# Shaping a nanobody against an Lrp/AsnC family regulator

The nanobody covers a largely helical face of an Lrp/AsnC family transcriptional regulator from Methanomassiliicoccales. Two helices and their adjoining loops form a patch of methionine, proline, alanine and leucine, with a histidine beside it and glutamates around the rim.

Target sequence: MNSAIVAMTNDIGAEGRVMETLCHMPSVKECYIVYGVYDILVKVDAPSEDEMSAAISAIRELPGVRSTLTLVVCKEHKK

Starting nanobody: DVQLQESGGGSVQAGGSLTLSCTASGLTFSRTWMGWYRQAPGKERELIATITSKGIPLYKDSVQGRFIITRDNTGDNTKSTVTLQMNRLKPEDTAVYYCNTLDLTTGESTWGQGTRVTVSS

In silico complex, binder last:
Amino acid sequence: MNSAIVAMTNDIGAEGRVMETLCHMPSVKECYIVYGVYDILVKVDAPSEDEMSAAISAIRELPGVRSTLTLVVCKEHKK
Amino acid sequence: DVQLQESGGGSVQAGGSLTLSCTASGLTFSRTWMGWYRQAPGKERELIATITSKGIPLYKDSVQGRFIITRDNTGDNTKSTVTLQMNRLKPEDTAVYYCNTLDLTTGESTWGQGTRVTVSS
Repeated sequence: MNSAIVAMTNDIGAEGRVMETLCHMPSVKECYIVYGVYDILVKVDAPSEDEMSAAISAIRELPGVRSTLTLVVCKEHKK
Repeated sequence: DVQLQESGGGSVQAGGSLTLSCTASGLTFSRTWMGWYRQAPGKERELIATITSKGIPLYKDSVQGRFIITRDNTGDNTKSTVTLQMNRLKPEDTAVYYCNTLDLTTGESTWGQGTRVTVSS
């Protein structure tokens, strides 16, 4: 299982619609609207690099997404 | 005014195949995502496959490699047909399958009435 955190900037006022659309992606596990340099952070899990690339490409094509930064997860701890 | 019509459900033995179809109208489908959800008895509806407006298929892990989602829009994008080819079916795939449209412009989604799939051992 491959995991990434995708940070994105959105068009002004688009965060809610983008988040709702992200809920229609099977590989999106967690999604947060945040304050700061980025507007949304999303956790993506995929079984292969090819499926990860497909998910990231789908995010980049969403209306209201201006830019993305993909952070590949190398270690995870959950309480 | 969005219309969804699902078809192709039925009964099949484990290891068999079925093709579900969903014909959609009432939107401009060049800016929609289409998807399939399923709901087994006593369980929550789960998203199993989505196909983006640009044709990128996305799958839940449990169906990856067995199911294939495709879409075909009319040239003016006023109608769309979405299919789900289901191969190597297992009893745990037994559920009602629902087609869904998501209008990217509004964020609104519409559901079909469902088609039942039963997979017996």

Numbering runs sequentially along each chain and follows no antibody scheme. All structures and binding outcomes here come from a prediction model, and none has been measured.

In the starting model, binder W33 in CDR1 lies against target M25, A58 and L62, while CDR2 runs along the helix carrying target A54 to E61. Framework residues Y37 and L47 meet target H24, and CDR3 reaches target T21, H24 and P63. Each trial alters the best design so far, the incumbent, and is judged against it.

## Trial 1: L102→G

Binder L102, in CDR3, rests against target T21 and H24. With glycine there, the design comes out far behind in the prediction, and the model cannot place it reliably. Removing the side chain probably uncovers that part of the helix and loosens the loop as well.

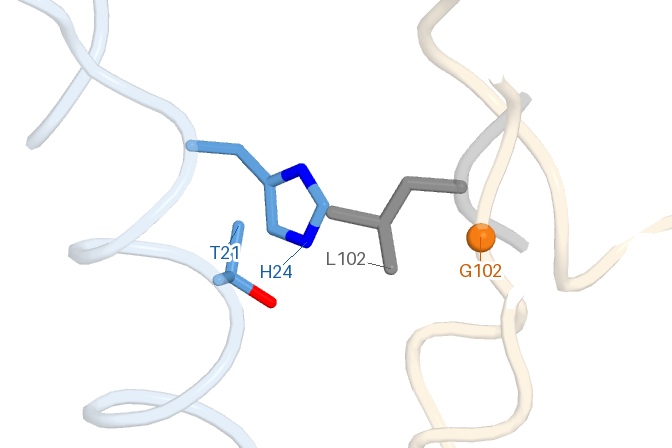
Binder L102→G, laid onto the earlier design's pose, with the old side chain in gray, the new residue in orange and target T21 and H24 in blue. In every panel, a dashed line is a polar contact in that particular model; the discussion ignores those that don't recur across predictions.

## Trial 2: L104→F

Further along CDR3, L104 leans on the ring of target P63, and this swap makes it phenylalanine. The prediction puts the variant far behind, with no dependable binding geometry. Both side chains are hydrophobic, so the likely difficulty is shape: a broad, rigid ring may not fit where a branched leucine does.

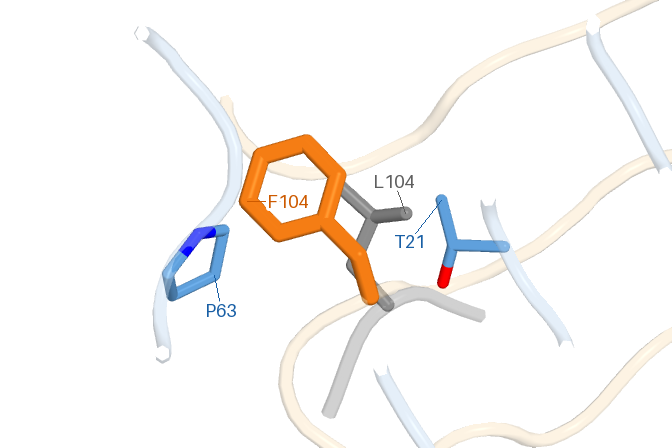
Binder L104→F with target T21 and P63.

## Trial 3: K54→R

K54 in CDR2 lies against target E61, and arginine keeps its positive charge. The two designs come out about level, so the incumbent stays. Arginine makes the same contact with E61, which suggests that its broader charged head adds little here.

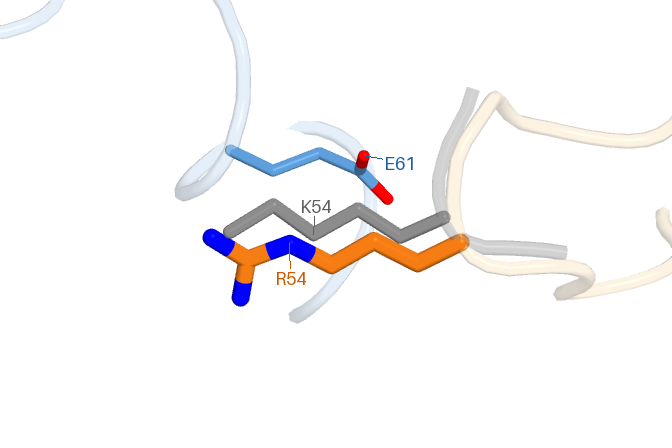
Binder K54→R beside target E61.

## Trial 4: Y59→H

Histidine replaces Y59, a CDR2 residue that only grazes target P26. This design comes out ahead in the prediction and becomes the incumbent.

The backbone of H59 now hydrogen-bonds to target E51. Nearby, binder D61 settles against target P47, while binder Q64 loses its own hydrogen bond to E51. Because the new bond uses the backbone, the smaller ring may help indirectly, by letting this stretch of the nanobody sit differently.

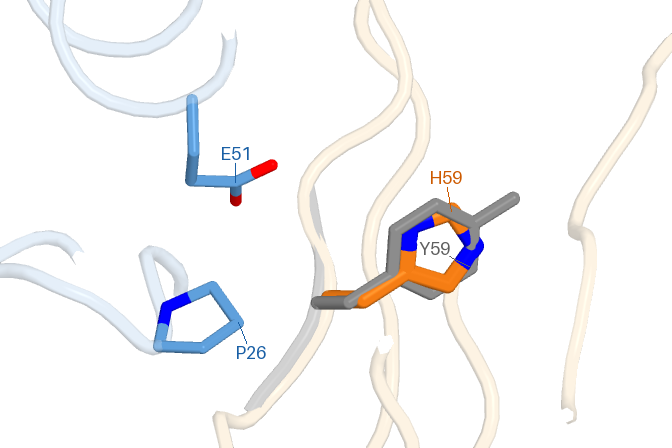
Binder Y59→H with target P26 and E51.

## Trial 5: S53→R

In the incumbent, S53 of CDR2 hydrogen-bonds to target E61. Swapping it for arginine leaves the design behind in the prediction, and serine stays.

Arginine does form a salt bridge with E61 and a hydrogen bond to its backbone, but binder D61 loses contact with target P47. Making room for the long side chain may shift the nanobody enough to outweigh an attractive charge pair.

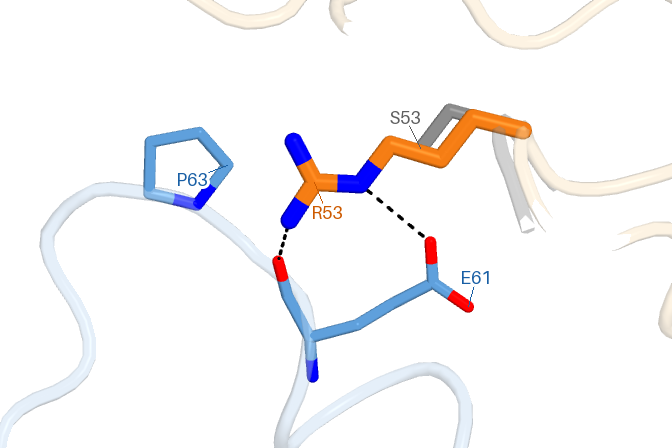
Binder S53→R with target E61 and P63.

## Trial 6: N100→P

N100 in CDR3 makes only glancing contact with target H24. The proline variant comes out far behind, and its position on the target is uncertain. So light a contact hardly explains the result. More likely, proline disturbs the base of CDR3 by restricting the backbone and removing its amide hydrogen.

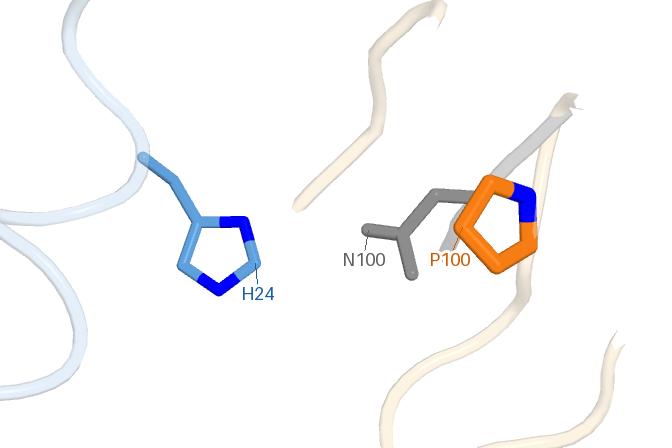
Binder N100→P, laid onto the earlier design's pose, near target H24.

## Trial 7: T50→S

T50 in CDR2 hydrogen-bonds to the backbone of target H24, and serine keeps the hydroxyl while dropping the methyl group. In the prediction this falls far behind, with no convincing complex. Threonine's branch may hold the hydroxyl in the orientation that the bond needs, or support the packing around it.

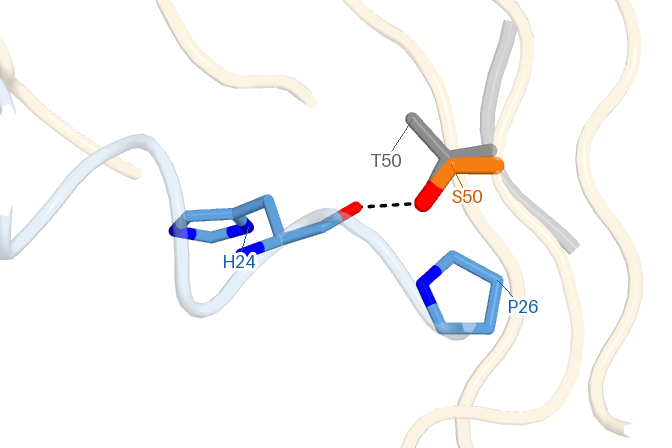
Binder T50→S with target H24 and P26.

## Trial 8: S53→L

Leucine takes the place of S53, the CDR2 serine bonded to target E61. The design comes out far behind the incumbent, and the model finds no trustworthy arrangement. A leucine side chain cannot make that hydrogen bond, and it probably pushes nonpolar bulk against the carboxylate.

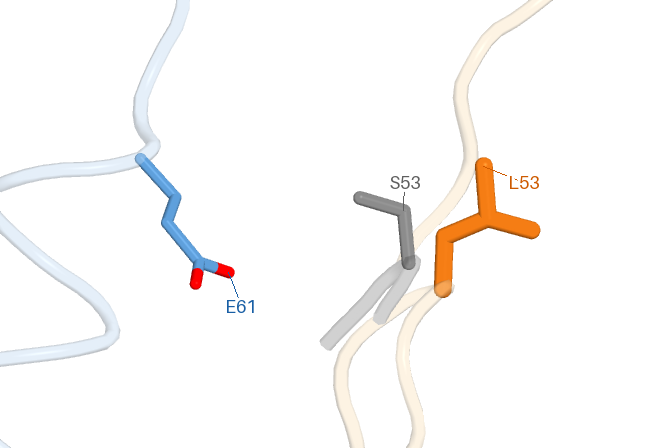
Binder S53→L beside target E61.

## Trial 9: L58→V

L58 of CDR2 nestles among target M25, P26, A54 and A55. Shortening it to valine puts the design far behind in the prediction, without a reliable placement. Leucine bridges the target's loop and helix, and valine, though also hydrophobic, probably lacks the reach.

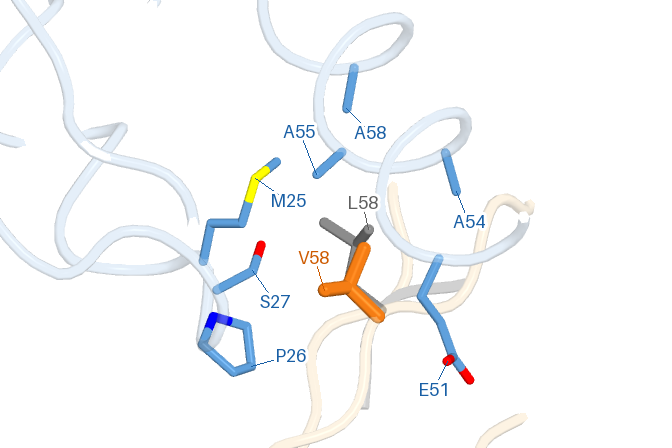
Binder L58→V among target residues including M25, P26, A54 and A55.

## Trial 10: S53→K

This swap puts lysine at CDR2 position 53, where serine hydrogen-bonds to target E61. It comes out far behind, and the binding geometry is unresolved despite the complementary charge.

Arginine, leucine and lysine all trail serine, so the position seems to prefer a small polar residue. Arginine may suffer least because its new bonds to E61 repay part of the cost of its size.

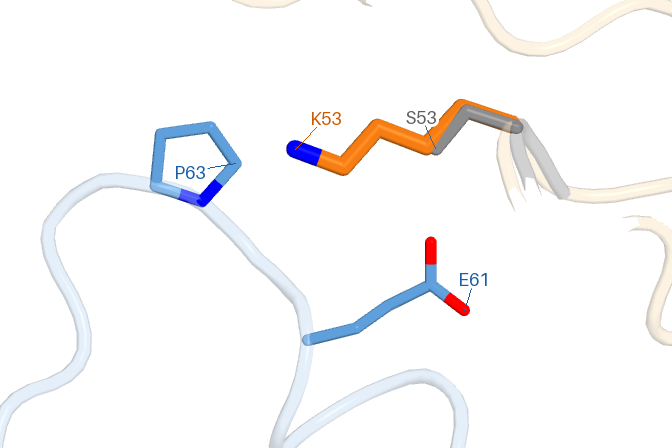
Binder S53→K, laid onto the earlier design's pose, with target E61 and P63.

## Trial 11: L58→P

Proline replaces L58 in CDR2, the side chain spanning target M25, P26, A54 and A55. The prediction leaves this variant far behind and offers no firm picture of the complex. Like valine, proline is probably too short to fill the space, and it may also distort the backbone.

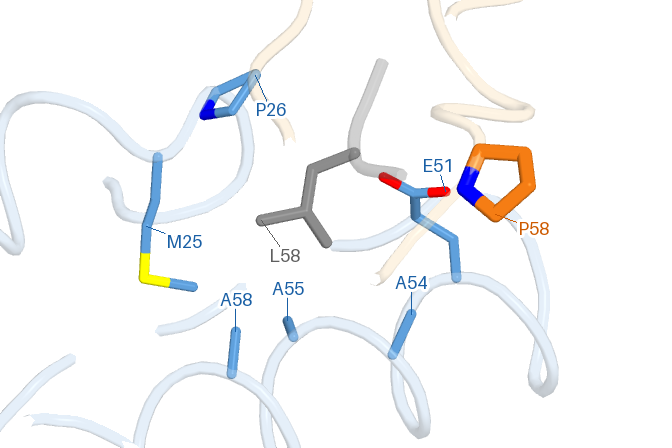
Binder L58→P, laid onto the earlier design's pose, facing target residues including M25, P26, A54 and A55.

## Trial 12: H59→Y and S109→D

H59 in CDR2, whose backbone bonds to target E51, returns to tyrosine, while S109 in CDR3, which just brushes target H24, becomes aspartate. Together they come out behind, and neither is kept.

Y59 gives up the E51 bond and again only grazes target P26, although binder Q64 gains contact with E51. D109 hydrogen-bonds to target H24 but sits near the like charge of target E20, and binder Y37 loses its bond to H24. Undoing a favorable swap probably contributes, and charge repulsion may add to the cost.

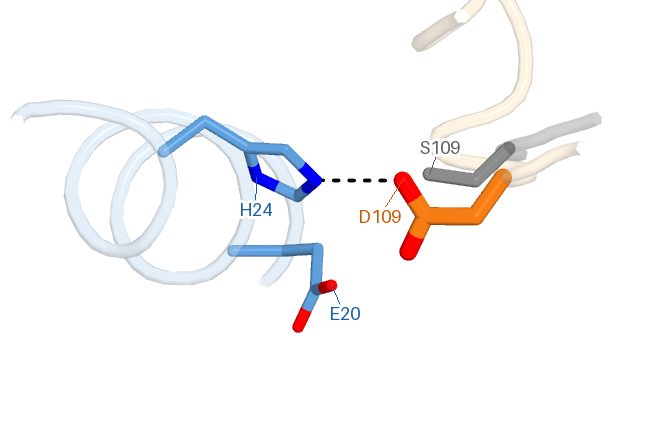
Binder S109→D with target E20 and H24.

## Trial 13: G107→S

G107 in CDR3 skims target R17 and E20. With serine in its place, the design comes out ahead in the prediction, so the incumbent now carries H59 and S107.

The serine makes only faint contact with R17, and the contacts do not explain the gain. One possibility is that replacing a flexible glycine steadies the loop.

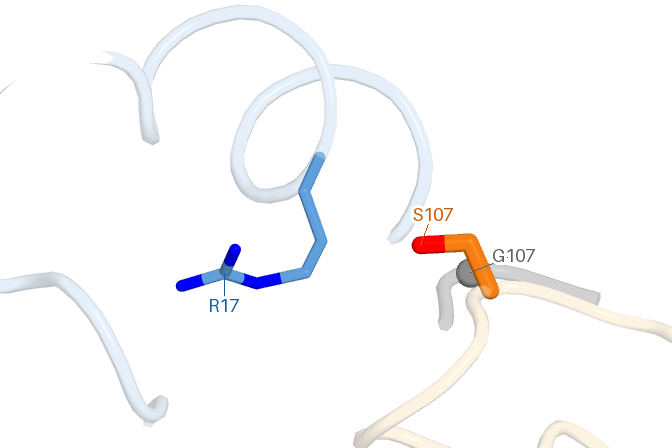
Binder G107→S near target R17.

## Trial 14: T52→N

Asparagine replaces T52 of CDR2, which in the incumbent sits at the edge of contact with target A58 and E61. The variant lands far behind, and the model cannot seat it with confidence. Those slight contacts say little about why. The branched threonine may help shape CDR2 so that its neighbors meet the helix.

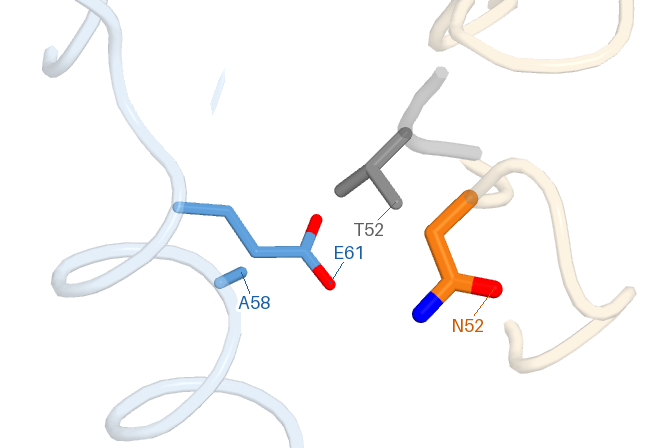
Binder T52→N with target A58 and E61.

## Trial 15: S109→A

Alanine removes the hydroxyl from S109, the CDR3 residue brushing target H24. The prediction is essentially a tie, and the incumbent keeps its serine.

A109 touches H24 just as lightly, so the hydroxyl appears dispensable. Elsewhere, the backbone of binder L104 bonds to target R17 and binder S107 meets target E20, yet these added contacts bring no clear advantage.

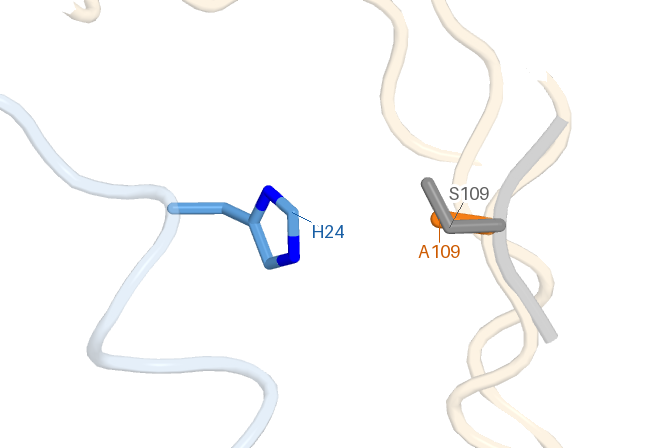
Binder S109→A beside target H24.

## Trial 16: L102→N

L102, lying on target T21 and H24 from CDR3, becomes asparagine, which is similar in size but polar. It comes out behind in the prediction and is not kept.

N102 hydrogen-bonds to T21 and H24 and still rests against the histidine. Those bonds probably fail to repay the cost of taking an amide out of water. The setback is milder than with glycine, consistent with a site that values both bulk and nonpolar surface.

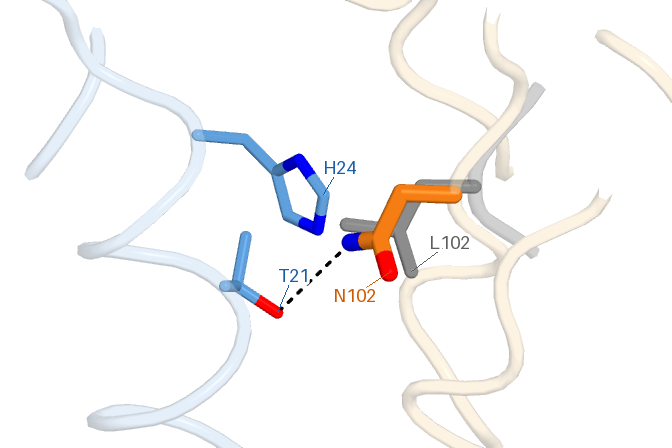
Binder L102→N with target T21 and H24.

## Trial 17: W33→F and S107→G

W33 in CDR1, now spread across target T21, M25, A58 and L62, becomes phenylalanine, and S107 in CDR3, which skims target R17, returns to glycine. The pair comes out far behind, with no credible placement.

Losing S107 may cost something, but the previous incumbent had G107, sat on the target, and differs from this variant only at position 33. That points to W33→F, whose smaller ring probably cannot cover the same hydrophobic patch.

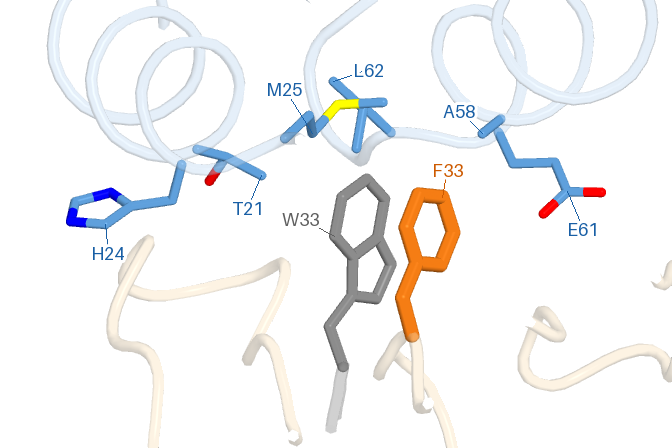
Binder W33→F among target residues including T21, M25, A58 and L62.

## Trial 18: L102→F and T105→F

Phenylalanines replace two CDR3 residues: L102, which contacts target T21 and H24, and T105, which has no consistent contact with the target. The combination comes out ahead in the prediction, and both swaps are kept.

F102 retains T21 and H24 and extends to target E20, while F105 lies against target P63. Binder K54 loses its contact with target E61. Broader nonpolar coverage by CDR3 is a plausible reason for the gain, but neither swap is tested alone, so the credit belongs to the pair.

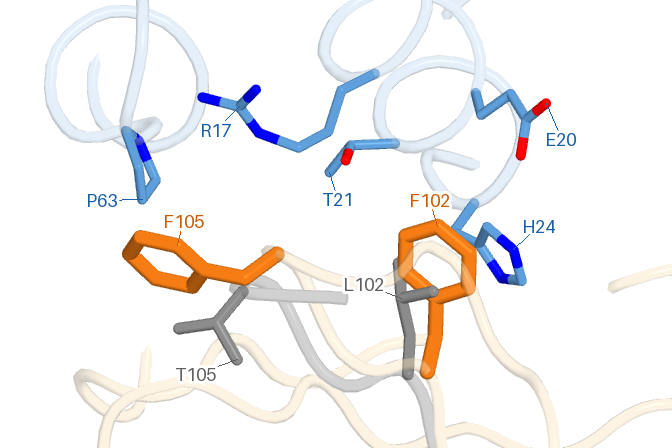
Binder L102→F and T105→F with target R17, E20, T21, H24 and P63.

## The resulting design

The best design of the run carries Y59→H, L102→F, T105→F and G107→S. It comes out far ahead of the starting nanobody in the prediction, although confidence in the modelled interface is only moderate.

Final nanobody: DVQLQESGGGSVQAGGSLTLSCTASGLTFSRTWMGWYRQAPGKERELIATITSKGIPLHKDSVQGRFIITRDNTGDNTKSTVTLQMNRLKPEDTAVYYCNTFDLFTSESTWGQGTRVTVSS

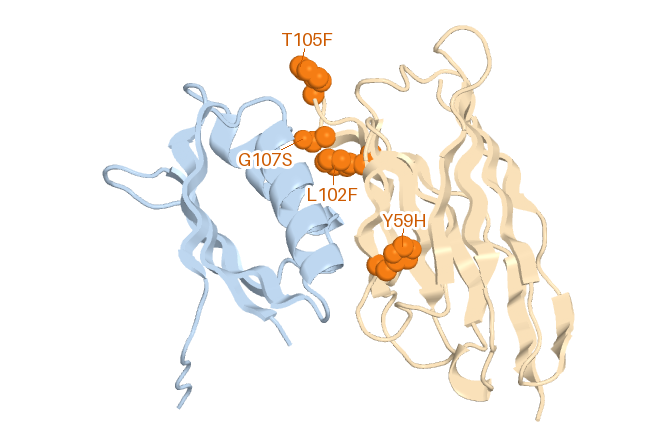
The whole final complex, with the target in pale blue, the binder in pale orange and the side chains that differ from the start as orange spheres.

## What this target wants from a binder

The predictions favor a closely fitted hydrophobic center. That means tryptophan at binder position 33, over target T21, M25 and L62, and leucine at 58, bridging target M25 and P26 to A54 and A55. Binder L47 and I56 extend this surface, though neither is varied. Target H24 is held by hydrogen bonds from binder Y37 and T50, and serine does not substitute for that threonine.

In CDR3, they favor a large nonpolar residue at 102 and leucine over phenylalanine at 104, with F102 and F105 preferred as a pair. At the rim, they favor modest polar residues: binder S53 near target E61, H59 with its backbone bonded to target E51, and S107, which bonds to target E20 in the final model. Binder positions 54 and 109 tolerate the conservative swaps tried.

The predictions argue against shrinking the central hydrophobic side chains, placing proline at 58 or 100, and exchanging T52 for asparagine. Long side chains at 53 are disfavored even when their charge complements the target, and an acidic residue near target E20 is a possible liability.